User: The target is ribosomal protein eL8/eL30/eS12/Gadd45 domain-containing protein from the TACK group, possibly one domain of it.

Target sequence: MSVVKKIEDVLPVISRTGKIVFGRNNVLWALKYEPNKIKLILLSKNTPPGLEEEISKILSRKELPIKVLKSRKSNLELGSLCRRPHSVSVVAIYDFGSAPLDEEVLNV

Starting nanobody, numbered sequentially: QVQLQESGGGLVQPGGSLRLSCAASGSIDENSRMGWYRQPPGKQREWVATIFFFGVSVYADSVKGRFAISRDNAKNTVYLQMNDLKPEDTAVYYCNAFNGDGGSWGQGTQVTVSS

Modelled complex:
């Protein structure tokens, strides 16, 4: 099972028991001001190209060792997995909470 | 840890072209990203270009349209095609990869653009 699939499967648990930040403005703010708290960034299948480029440039310019994954889920599906009534194009995960994940998911 | 080895640097005239290669030894995660940075004489290292496994390539404004980054996953190699080179492109170019345990850096390859 791919790392992306494992994250998708447990994203509702992460959302409920862990800590995530989602949406363009919140994730860009987190990258600017508290990037060391971010464990992983997940992009929706249809993340706007401008947002992808902006995130990628910040990561590169700041040399941030944050893993970025691209989901096969749409922004609507990702919003549902995050238990939100709206679309979610980007998620920054700070804390996996009670999600049953191993070191493989964290790219070990 | 992944070890990175850059090659392809050299002396070139303004307007010329060079192709840099970065070969990775060891296992590269399919979800890694790789990139190029450069350090001009007397200046801090600056970002040049990054390629993500999912196909996104991004460039610093100063090189956009002149440089192209590409990746050959079968060879664990990243390339930087540098066209229309200018004296301000003179720098040591470093390859970088983020894979699993954080970042790895190569030792650098010198590019000198001079008439």
């Amino acid at each position: 099972m791919s790392v992306v699939k494992k994250i998708e499967d447990v994203l509702p648990v992460i959302s409920r028991t862990g800590k995530i930040v989602f949406g363009r403005n919140n994730v860009l703010w987190a990258l600017k001001y508290e990037p060391n708290k971010i464990k992983l960034i997940l992009l929706s299948k249809n993340t706007p190209p401008g947002l992808e480029e902006e995130i990628s440039k910040i990561l590169s310019r700041k040399e941030l060792p944050i893993k970025v994954l691209k989901s096969r889920k749409s922004n609507l599906e990702l919003g549902s997995l995050c238990r939100r009534p709206h679309s979610v194009s980007v998620v920054a995960i700070y804390d996996f909470g009670s999600a049953p994940l191993d070191e493989e998911v964290l790219n070990v | 840890q992944v070890q990175l080895q850059e090659s392809g640097g050299g002396l070139v005239q303004p307007g010329g072209s060079l192709r840099l290669s970065c070969a990775a030894s060891g296992s590269i995660d399919e979800n890694s990203r790789m990139g190029w940075y450069r350090q001009p004489p007397g200046k801090q290292r600056e970002w040049v270009a990054t390629i993500f496994f999912f196909g996104v390539s991004v460039y610093a404004d100063s090189v956009k349209g002149r440089f192209a980054i590409s990746r050959d996953n079968a060879k664990n190699t990243v390339y930087l095609q540098m066209n229309d080179l200018k004296p301000e492109d003179t720098a040591v170019y470093y390859c970088n990869a983020f894979n699993g345990d954080g970042g790895s850096w190569g030792q650098g390859t010198q590019v000198t653009v001079s008439s």

Expert: All structures and effects here are expected from computation, not measured, and may not reflect real binding.

User: The nanobody's Arg33, in CDR1, hydrogen-bonds to the backbone of target Leu64 and Ile66. Would valine in its place disrupt binding?

Expert: Yes, predicted binding is severely disrupted, and no reliable pose emerges. Valine is short and cannot donate side-chain hydrogen bonds, so it probably leaves that target loop unanchored. The starting design remains the parent, meaning the best so far.

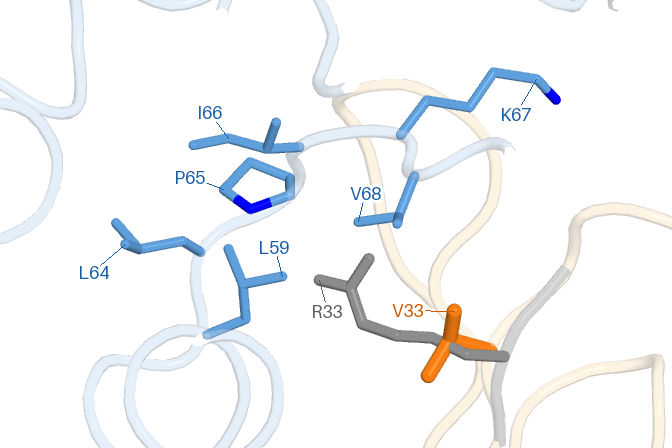
Valine in place of Arg33, overlaid on the parent's pose near target Leu64 and Ile66, with the old side chain gray, the new orange and target residues blue. The close-ups each come from a single predicted structure, whose polar contacts are dashed; the text follows the consensus of the predictions, so the two can differ.

User: Gly100, in CDR3, grazes target Asn107. Where does aspartate in its place stand relative to the parent?

Expert: Far behind in predicted binding, so glycine stays. The complex cannot be modelled with confidence. The loop may need glycine's flexibility, or lack room for a charged side chain.

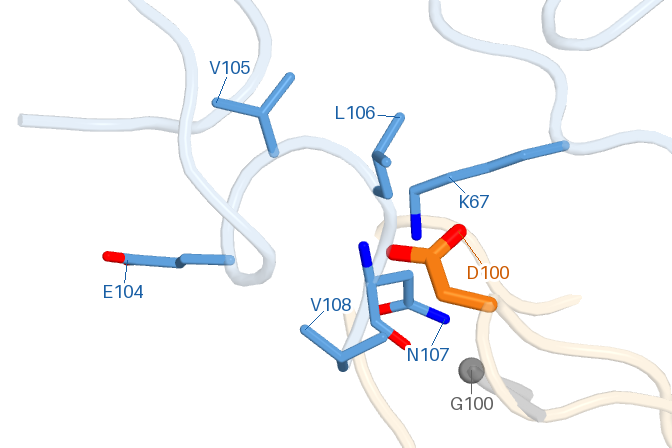
Aspartate in place of Gly100, overlaid on the parent's pose near target Lys67 and Asn107.

User: Ser32, in CDR1, makes no lasting target contact. Is aspartate in its place a gain, a loss or neutral?

Expert: A predicted loss, and it is dropped. Aspartate makes no steady contact either, yet the nanobody docks differently. The contacts don't explain why.

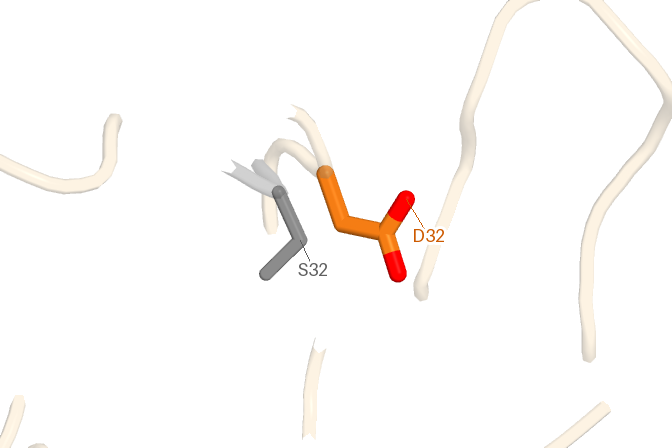
Aspartate in place of Ser32, with the parent overlaid on the new pose and no target residue close enough to draw.

User: Val58, in CDR2, rests against target Glu53, Ser56 and Lys57. Does tyrosine in its place do anything to binding?

Expert: Yes, it weakens predicted binding, so valine stays. The pose changes: tyrosine meets target Trp29, Ala30, Glu34, Lys37 and Tyr94, hydrogen-bonding to Tyr94 and the Glu34 backbone. The ring is probably too bulky for the original spot against the helix.

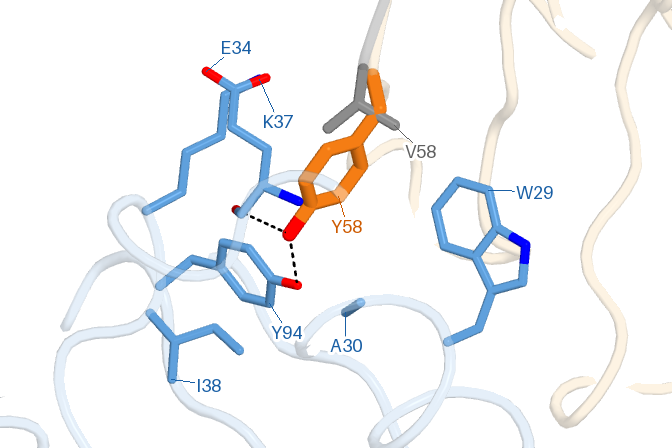
Tyrosine in place of Val58 near target Trp29, Glu34 and Tyr94, with the parent overlaid on the new pose.

User: Take tyrosine in place of Phe52, leucine for Phe54, tryptophan for Phe98 and glutamate for Gly102. In CDR2, Phe52 contacts target Ser56 and Val68, and Phe54 contacts Val68 and Lys70. In CDR3, Phe98 lies against target Glu63, Leu64 and Pro65, while Gly102 brushes Pro65. What is the consequence for binding?

Expert: Greatly reduced binding is predicted, without a dependable pose, and none is kept. Several packing surfaces change together, so no single mutation can be blamed.

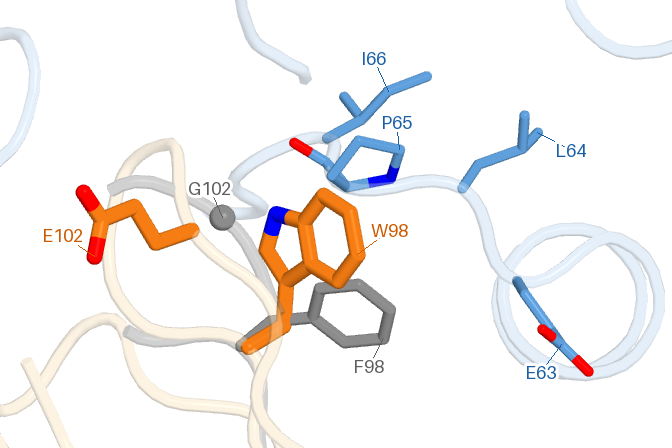
Tryptophan in place of Phe98 and glutamate in place of Gly102, overlaid on the parent's pose near target Glu63 and Pro65.

User: Would histidine in place of Asn31, tyrosine for Arg33, lysine for Thr50 and phenylalanine for Gly100 disrupt binding? Asn31 touches target Leu69, Arg33 holds the target loop's backbone, Thr50 in CDR2 hydrogen-bonds to target Ser60, and Gly100 skims target Asn107.

Expert: Yes, badly, in the prediction, and the set is discarded. No convincing pose forms. Losing Arg33 or Gly100 could be enough, since each was costly to replace alone.

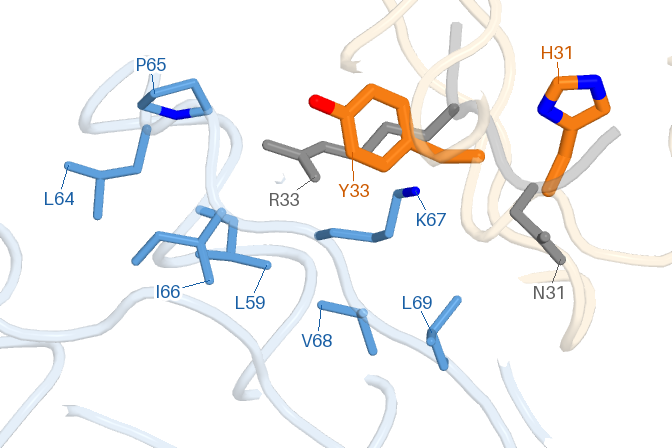
Tyrosine in place of Arg33 and histidine in place of Asn31, near target Leu64, Ile66 and Leu69.

User: Where does a design with valine in place of Asn31, tyrosine for Phe52, asparagine for Val58 and tyrosine for Phe98 stand? The old residues touch, respectively, target Leu69, Ser56 and Val68, the helix around Lys57, and Glu63 through Pro65.

Expert: Far behind the parent in expected binding, with no trustworthy pose, so the parent holds. Three nonpolar contacts acquire polar groups, which may be hard to bury, but their effects cannot be separated.

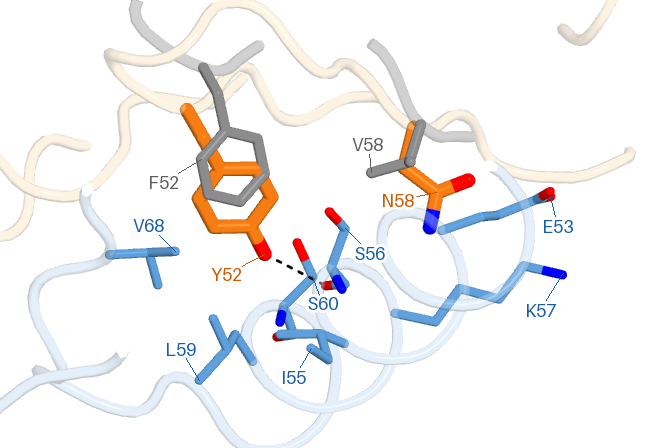
Tyrosine in place of Phe52 and asparagine in place of Val58, near target Ser56, Lys57 and Val68.

User: How would you label threonine in place of Val58, which sits on target Glu53, Ser56 and Lys57?

Expert: A predicted gain, and this becomes the parent. Threonine still meets target Glu53 and Ser56, loses Lys57, and hydrogen-bonds to Ser56. It probably suits this polar helix face by keeping valine's compact shape while adding a hydroxyl.

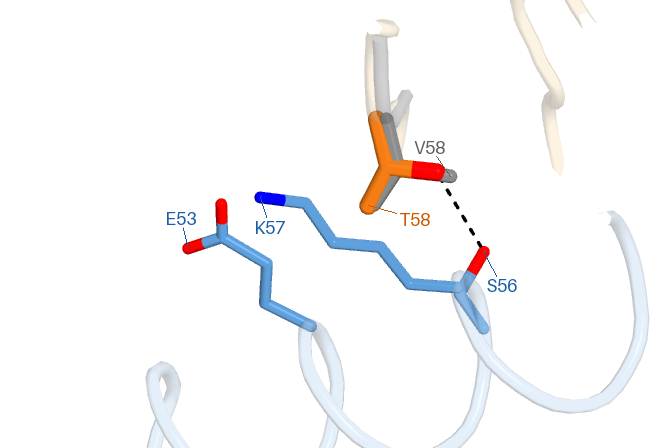
Threonine in place of Val58, beside target Glu53, Ser56 and Lys57.

User: Phe98 now contacts target Glu63 and Pro65. Does tyrosine in its place, alone, affect binding?

Expert: Yes, it sharply weakens modelled binding and is rejected. The pose shifts, and tyrosine lands on target Asn25. The added hydroxyl may not fit beside the original loop, which could also help explain the earlier combination containing it.

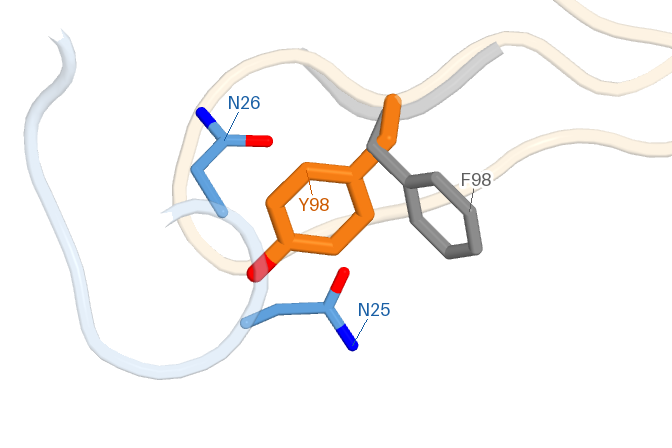
Tyrosine in place of Phe98 near target Asn25 and Asn26, with the parent overlaid on the new pose.

User: Phe54 leans on target Lys70. What follows from tryptophan in its place?

Expert: Enhanced binding is predicted, and tryptophan joins Thr58 in the parent. It covers target Val68, Leu69 and Lys70 and hydrogen-bonds to Glu52. The larger ring likely covers more of the strand, while its NH supplies a donor that phenylalanine lacks.

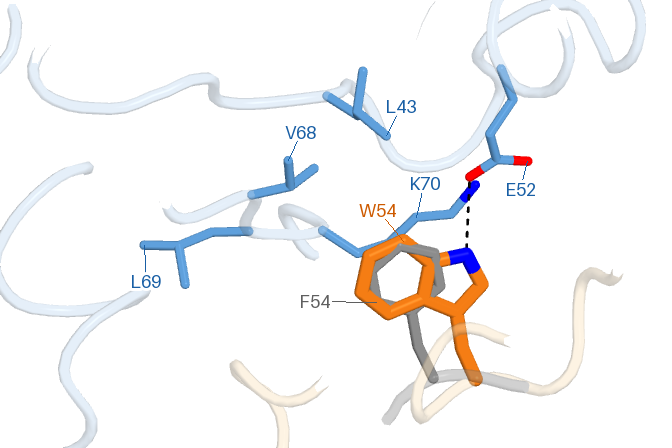
Tryptophan in place of Phe54, near target Glu52, Val68, Leu69 and Lys70.

User: Arg33 now touches target Leu59 as well as bonding to the Leu64 and Ile66 backbone. Would isoleucine in its place disrupt binding?

Expert: Yes, a severe disruption is expected, so arginine stays. Isoleucine contacts target Val68, but the backbone bonds vanish. The nanobody's Phe52 picks up target Glu52, while its Thr58 loses packing on Ser56. Nonpolar contact apparently cannot replace arginine's hydrogen bonds.

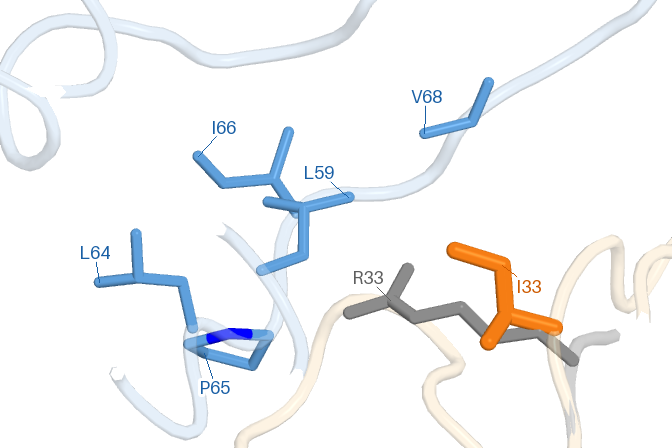
Isoleucine in place of Arg33, near target Leu59, Leu64, Ile66 and Val68.

User: Gly103, in CDR3, has no consistent target contact. Where does asparagine in its place stand?

Expert: Level with the parent in predicted binding, so it is not adopted. Asparagine hydrogen-bonds to the backbone of target Glu63, but that bond may only repay the cost of displacing water.

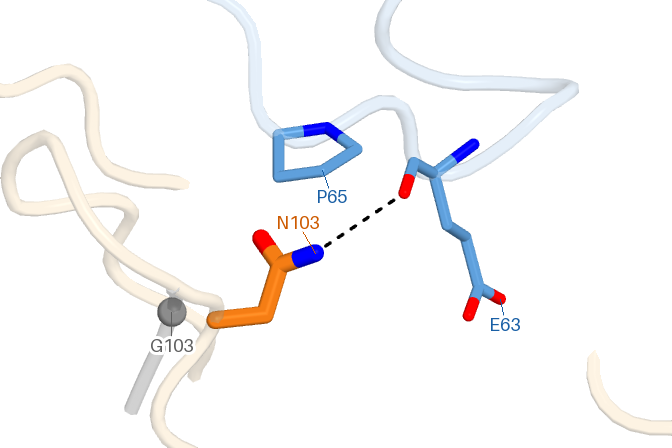
Asparagine in place of Gly103, near target Glu63 and Pro65.

User: Tyr59, in CDR2, just brushes target Lys57. Is phenylalanine in its place a gain, a loss or neutral?

Expert: Neutral in the prediction, and tyrosine stays. Phenylalanine makes the same faint contact, suggesting the hydroxyl contributes little.

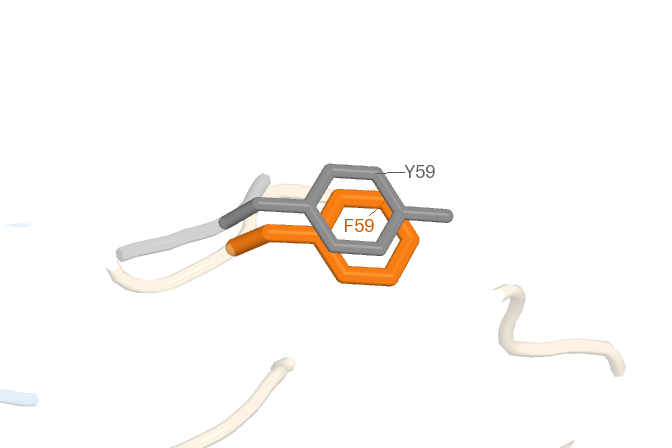
Phenylalanine in place of Tyr59, with no target residue close enough to draw.

User: Does glutamine in place of each of Glu30, Thr50, Phe52 and Asp101 do anything? Glu30 in CDR1 touches target Val4, Thr50 bonds to Ser60, Phe52 rests on Ser56 and Val68, and Asp101 in CDR3 grazes Asn107.

Expert: Not really, predicted binding is about the same, and the parent stands. Gln30 loses its contact and Gln52 only skims the target. Gln50 hydrogen-bonds to target Ser56 and Ser60, while Gln101 meets Asn107 and Val108, bonding to the latter's backbone. The nanobody's Asp29 and Asp61 gain salt bridges to target Lys67 and Lys57, respectively. Its Thr58 trades the Ser56 bond for contact with Lys57, and its Asn31 leaves Lys67. Gains and losses plausibly cancel.

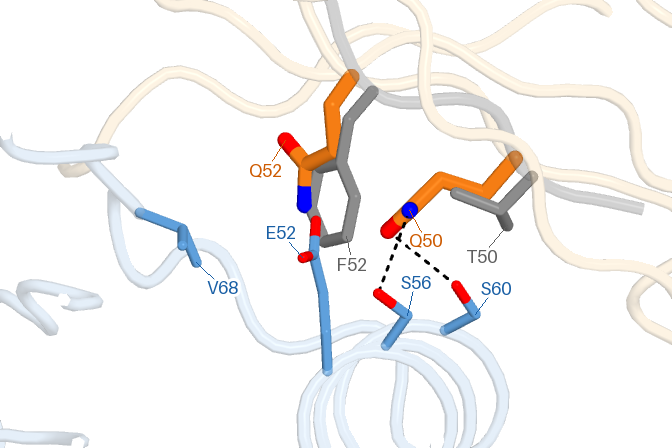
Glutamine in place of Phe52 and Thr50, near target Ser56, Ser60 and Val68.

User: Summarise the effect of aspartate in place of both Phe52 and Tyr59, tyrosine for Phe98 and asparagine for Gly100. Phe52 covers target Ser56 and Val68, Tyr59 brushes Lys57, Phe98 touches Pro65, and Gly100 makes a backbone hydrogen bond with Asn107.

Expert: Much reduced binding is predicted, with no credible pose, and all are dropped. Tyr98 was damaging alone and may suffice, though a charge beside target Val68 could add to the cost.

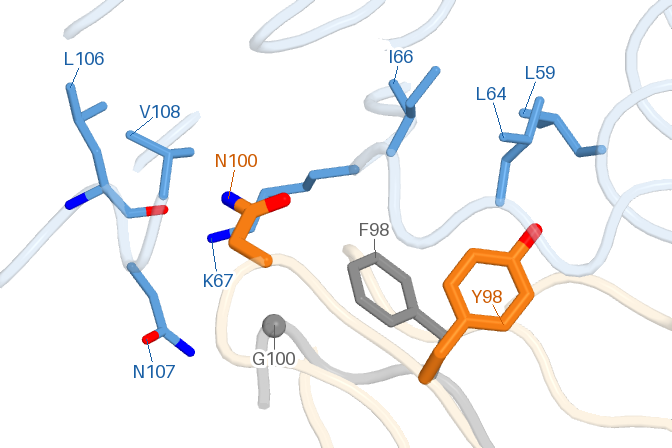
Tyrosine in place of Phe98 and asparagine in place of Gly100, overlaid on the parent's pose near target Leu64 and Asn107.

User: Asn31 lies against target Lys67 and Leu69. Would glutamine in its place disrupt binding?

Expert: No, modelled binding looks undisturbed, and the parent is unchanged. Glutamine keeps both contacts and hydrogen-bonds to target Lys67, perhaps too exposed a bond to matter.

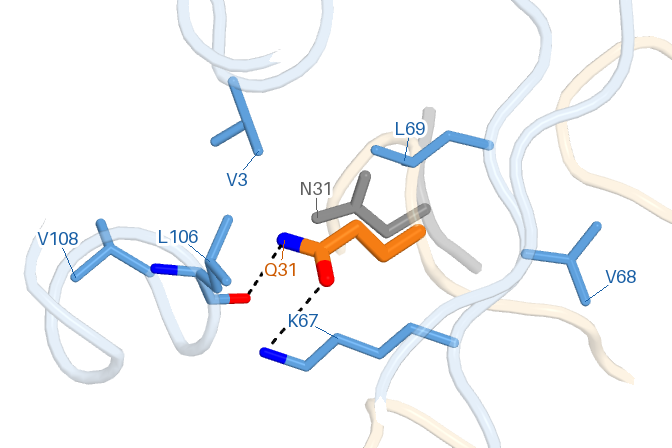
Glutamine in place of Asn31, near target Lys67 and Leu69.

User: Where do valine in place of Phe98, tyrosine for Asp101, arginine for Gly102 and asparagine for Gly103 leave the design? Phe98 contacts target Pro65, Asp101 and Gly102 graze Asn107 and Pro65, respectively, and Gly103 has no steady partner.

Expert: Ahead of the parent in predicted binding, and all four carry forward. Val98 keeps the contact with target Pro65, which Arg102 only brushes. Tyr101 lies against target Lys67, Asn107 and Val108 and hydrogen-bonds to the Val105 backbone, while Asn103 bonds to the Glu63 backbone. Tyrosine's broad contact with the target's tail is a plausible contributor, but only Asn103 has been tried alone, and it was neutral.

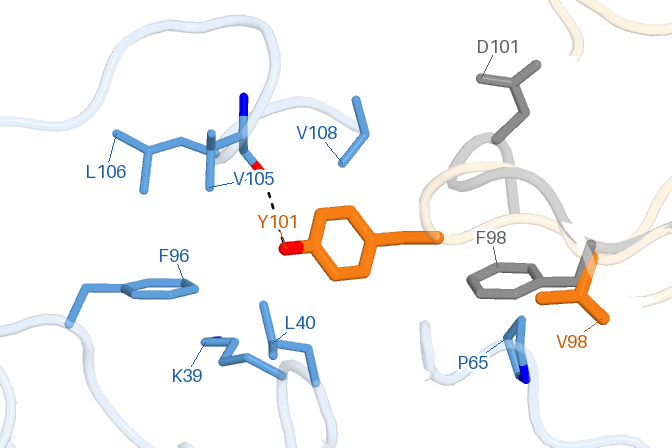
Tyrosine in place of Asp101 and valine in place of Phe98 near target Pro65, Val105 and Val108, with the parent overlaid on the new pose.

User: How would you label serine in place of Asn103, which bonds to the backbone of target Glu63?

Expert: Neutral, as computed, so asparagine stays. Serine loses the bond and just grazes target Pro65, again suggesting that this bond is dispensable.

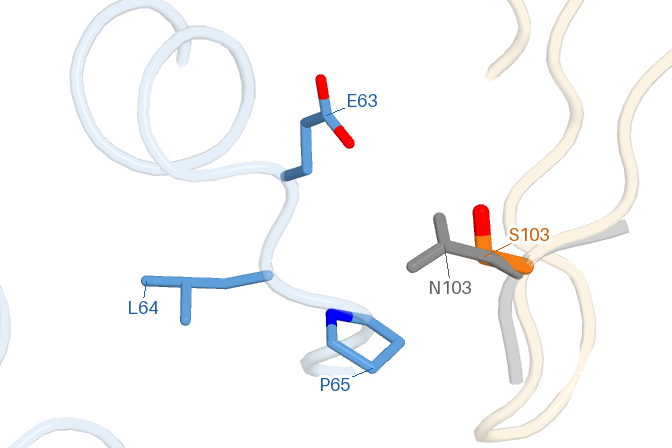
Serine in place of Asn103, near target Glu63, Leu64 and Pro65.

User: Do phenylalanine in place of Arg33, proline for Val98, arginine for Gly100 and serine for Asn103 change binding? Arg33 holds target Leu59, Leu64 and Ile66, Val98 touches Pro65, Gly100 skims Pro65, Lys67 and Val108, and Asn103 bonds to Glu63.

Expert: Yes, they greatly weaken predicted binding and are not kept. Phe33 contacts target Leu59 and Val68 without the backbone bonds. Pro98 and Arg100 make only glancing contacts, and Ser103 no steady one. The nanobody's Trp54 and Val56 also lose their hold on target Glu52. Losing Arg33 is a likely cause, though it isn't isolated here.

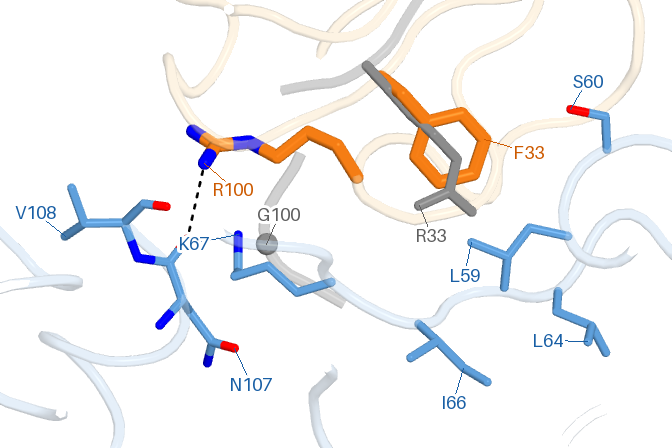
Phenylalanine in place of Arg33 and arginine in place of Gly100, near target Leu59, Ile66 and Lys67.

User: Which design is best overall?

Expert: The current parent, with Trp54, Thr58, Val98, Tyr101, Arg102 and Asn103. It is predicted to bind far better than the start, with a confidently modelled interface.

Final sequence: QVQLQESGGGLVQPGGSLRLSCAASGSIDENSRMGWYRQPPGKQREWVATIFFWGVSTYADSVKGRFAISRDNAKNTVYLQMNDLKPEDTAVYYCNAVNGYRNSWGQGTQVTVSS

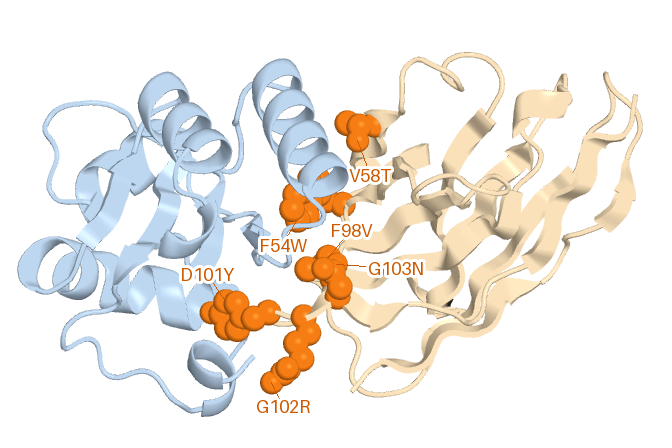
The whole final complex, with the target pale blue, the nanobody pale orange and side chains that differ from the start as orange spheres.

User: What does this target want from a binder?

Expert: The predictions favor arginine at nanobody position 33, bonding to the backbone of target Leu64 and Ile66. Along the target helix, they favor a compact hydroxyl-bearing residue at 58 for Ser56 and a hydrogen-bonding side chain at 50 for Ser60. Tryptophan at 54 bridges target Glu52 and the Val68 to Lys70 strand, with Phe52 and Val56 packing nearby. In CDR3, nonpolar Val98 against target Pro65 and aromatic Tyr101 against the tail are favored, though only as part of a set.

The nanobody's framework also contributes, although it was never varied: Tyr37 bonds to target Ser60, Trp47 lies along the helix, and Arg45 and Trp105 engage Glu63.

The predictions argue against nonpolar replacements for Arg33, tyrosine at 58 or 98, and aspartate at 32 or 100, where keeping serine and glycine looks safest. Conservative changes at 31, 59 and 103 make little predicted difference, even when they add a hydrogen bond.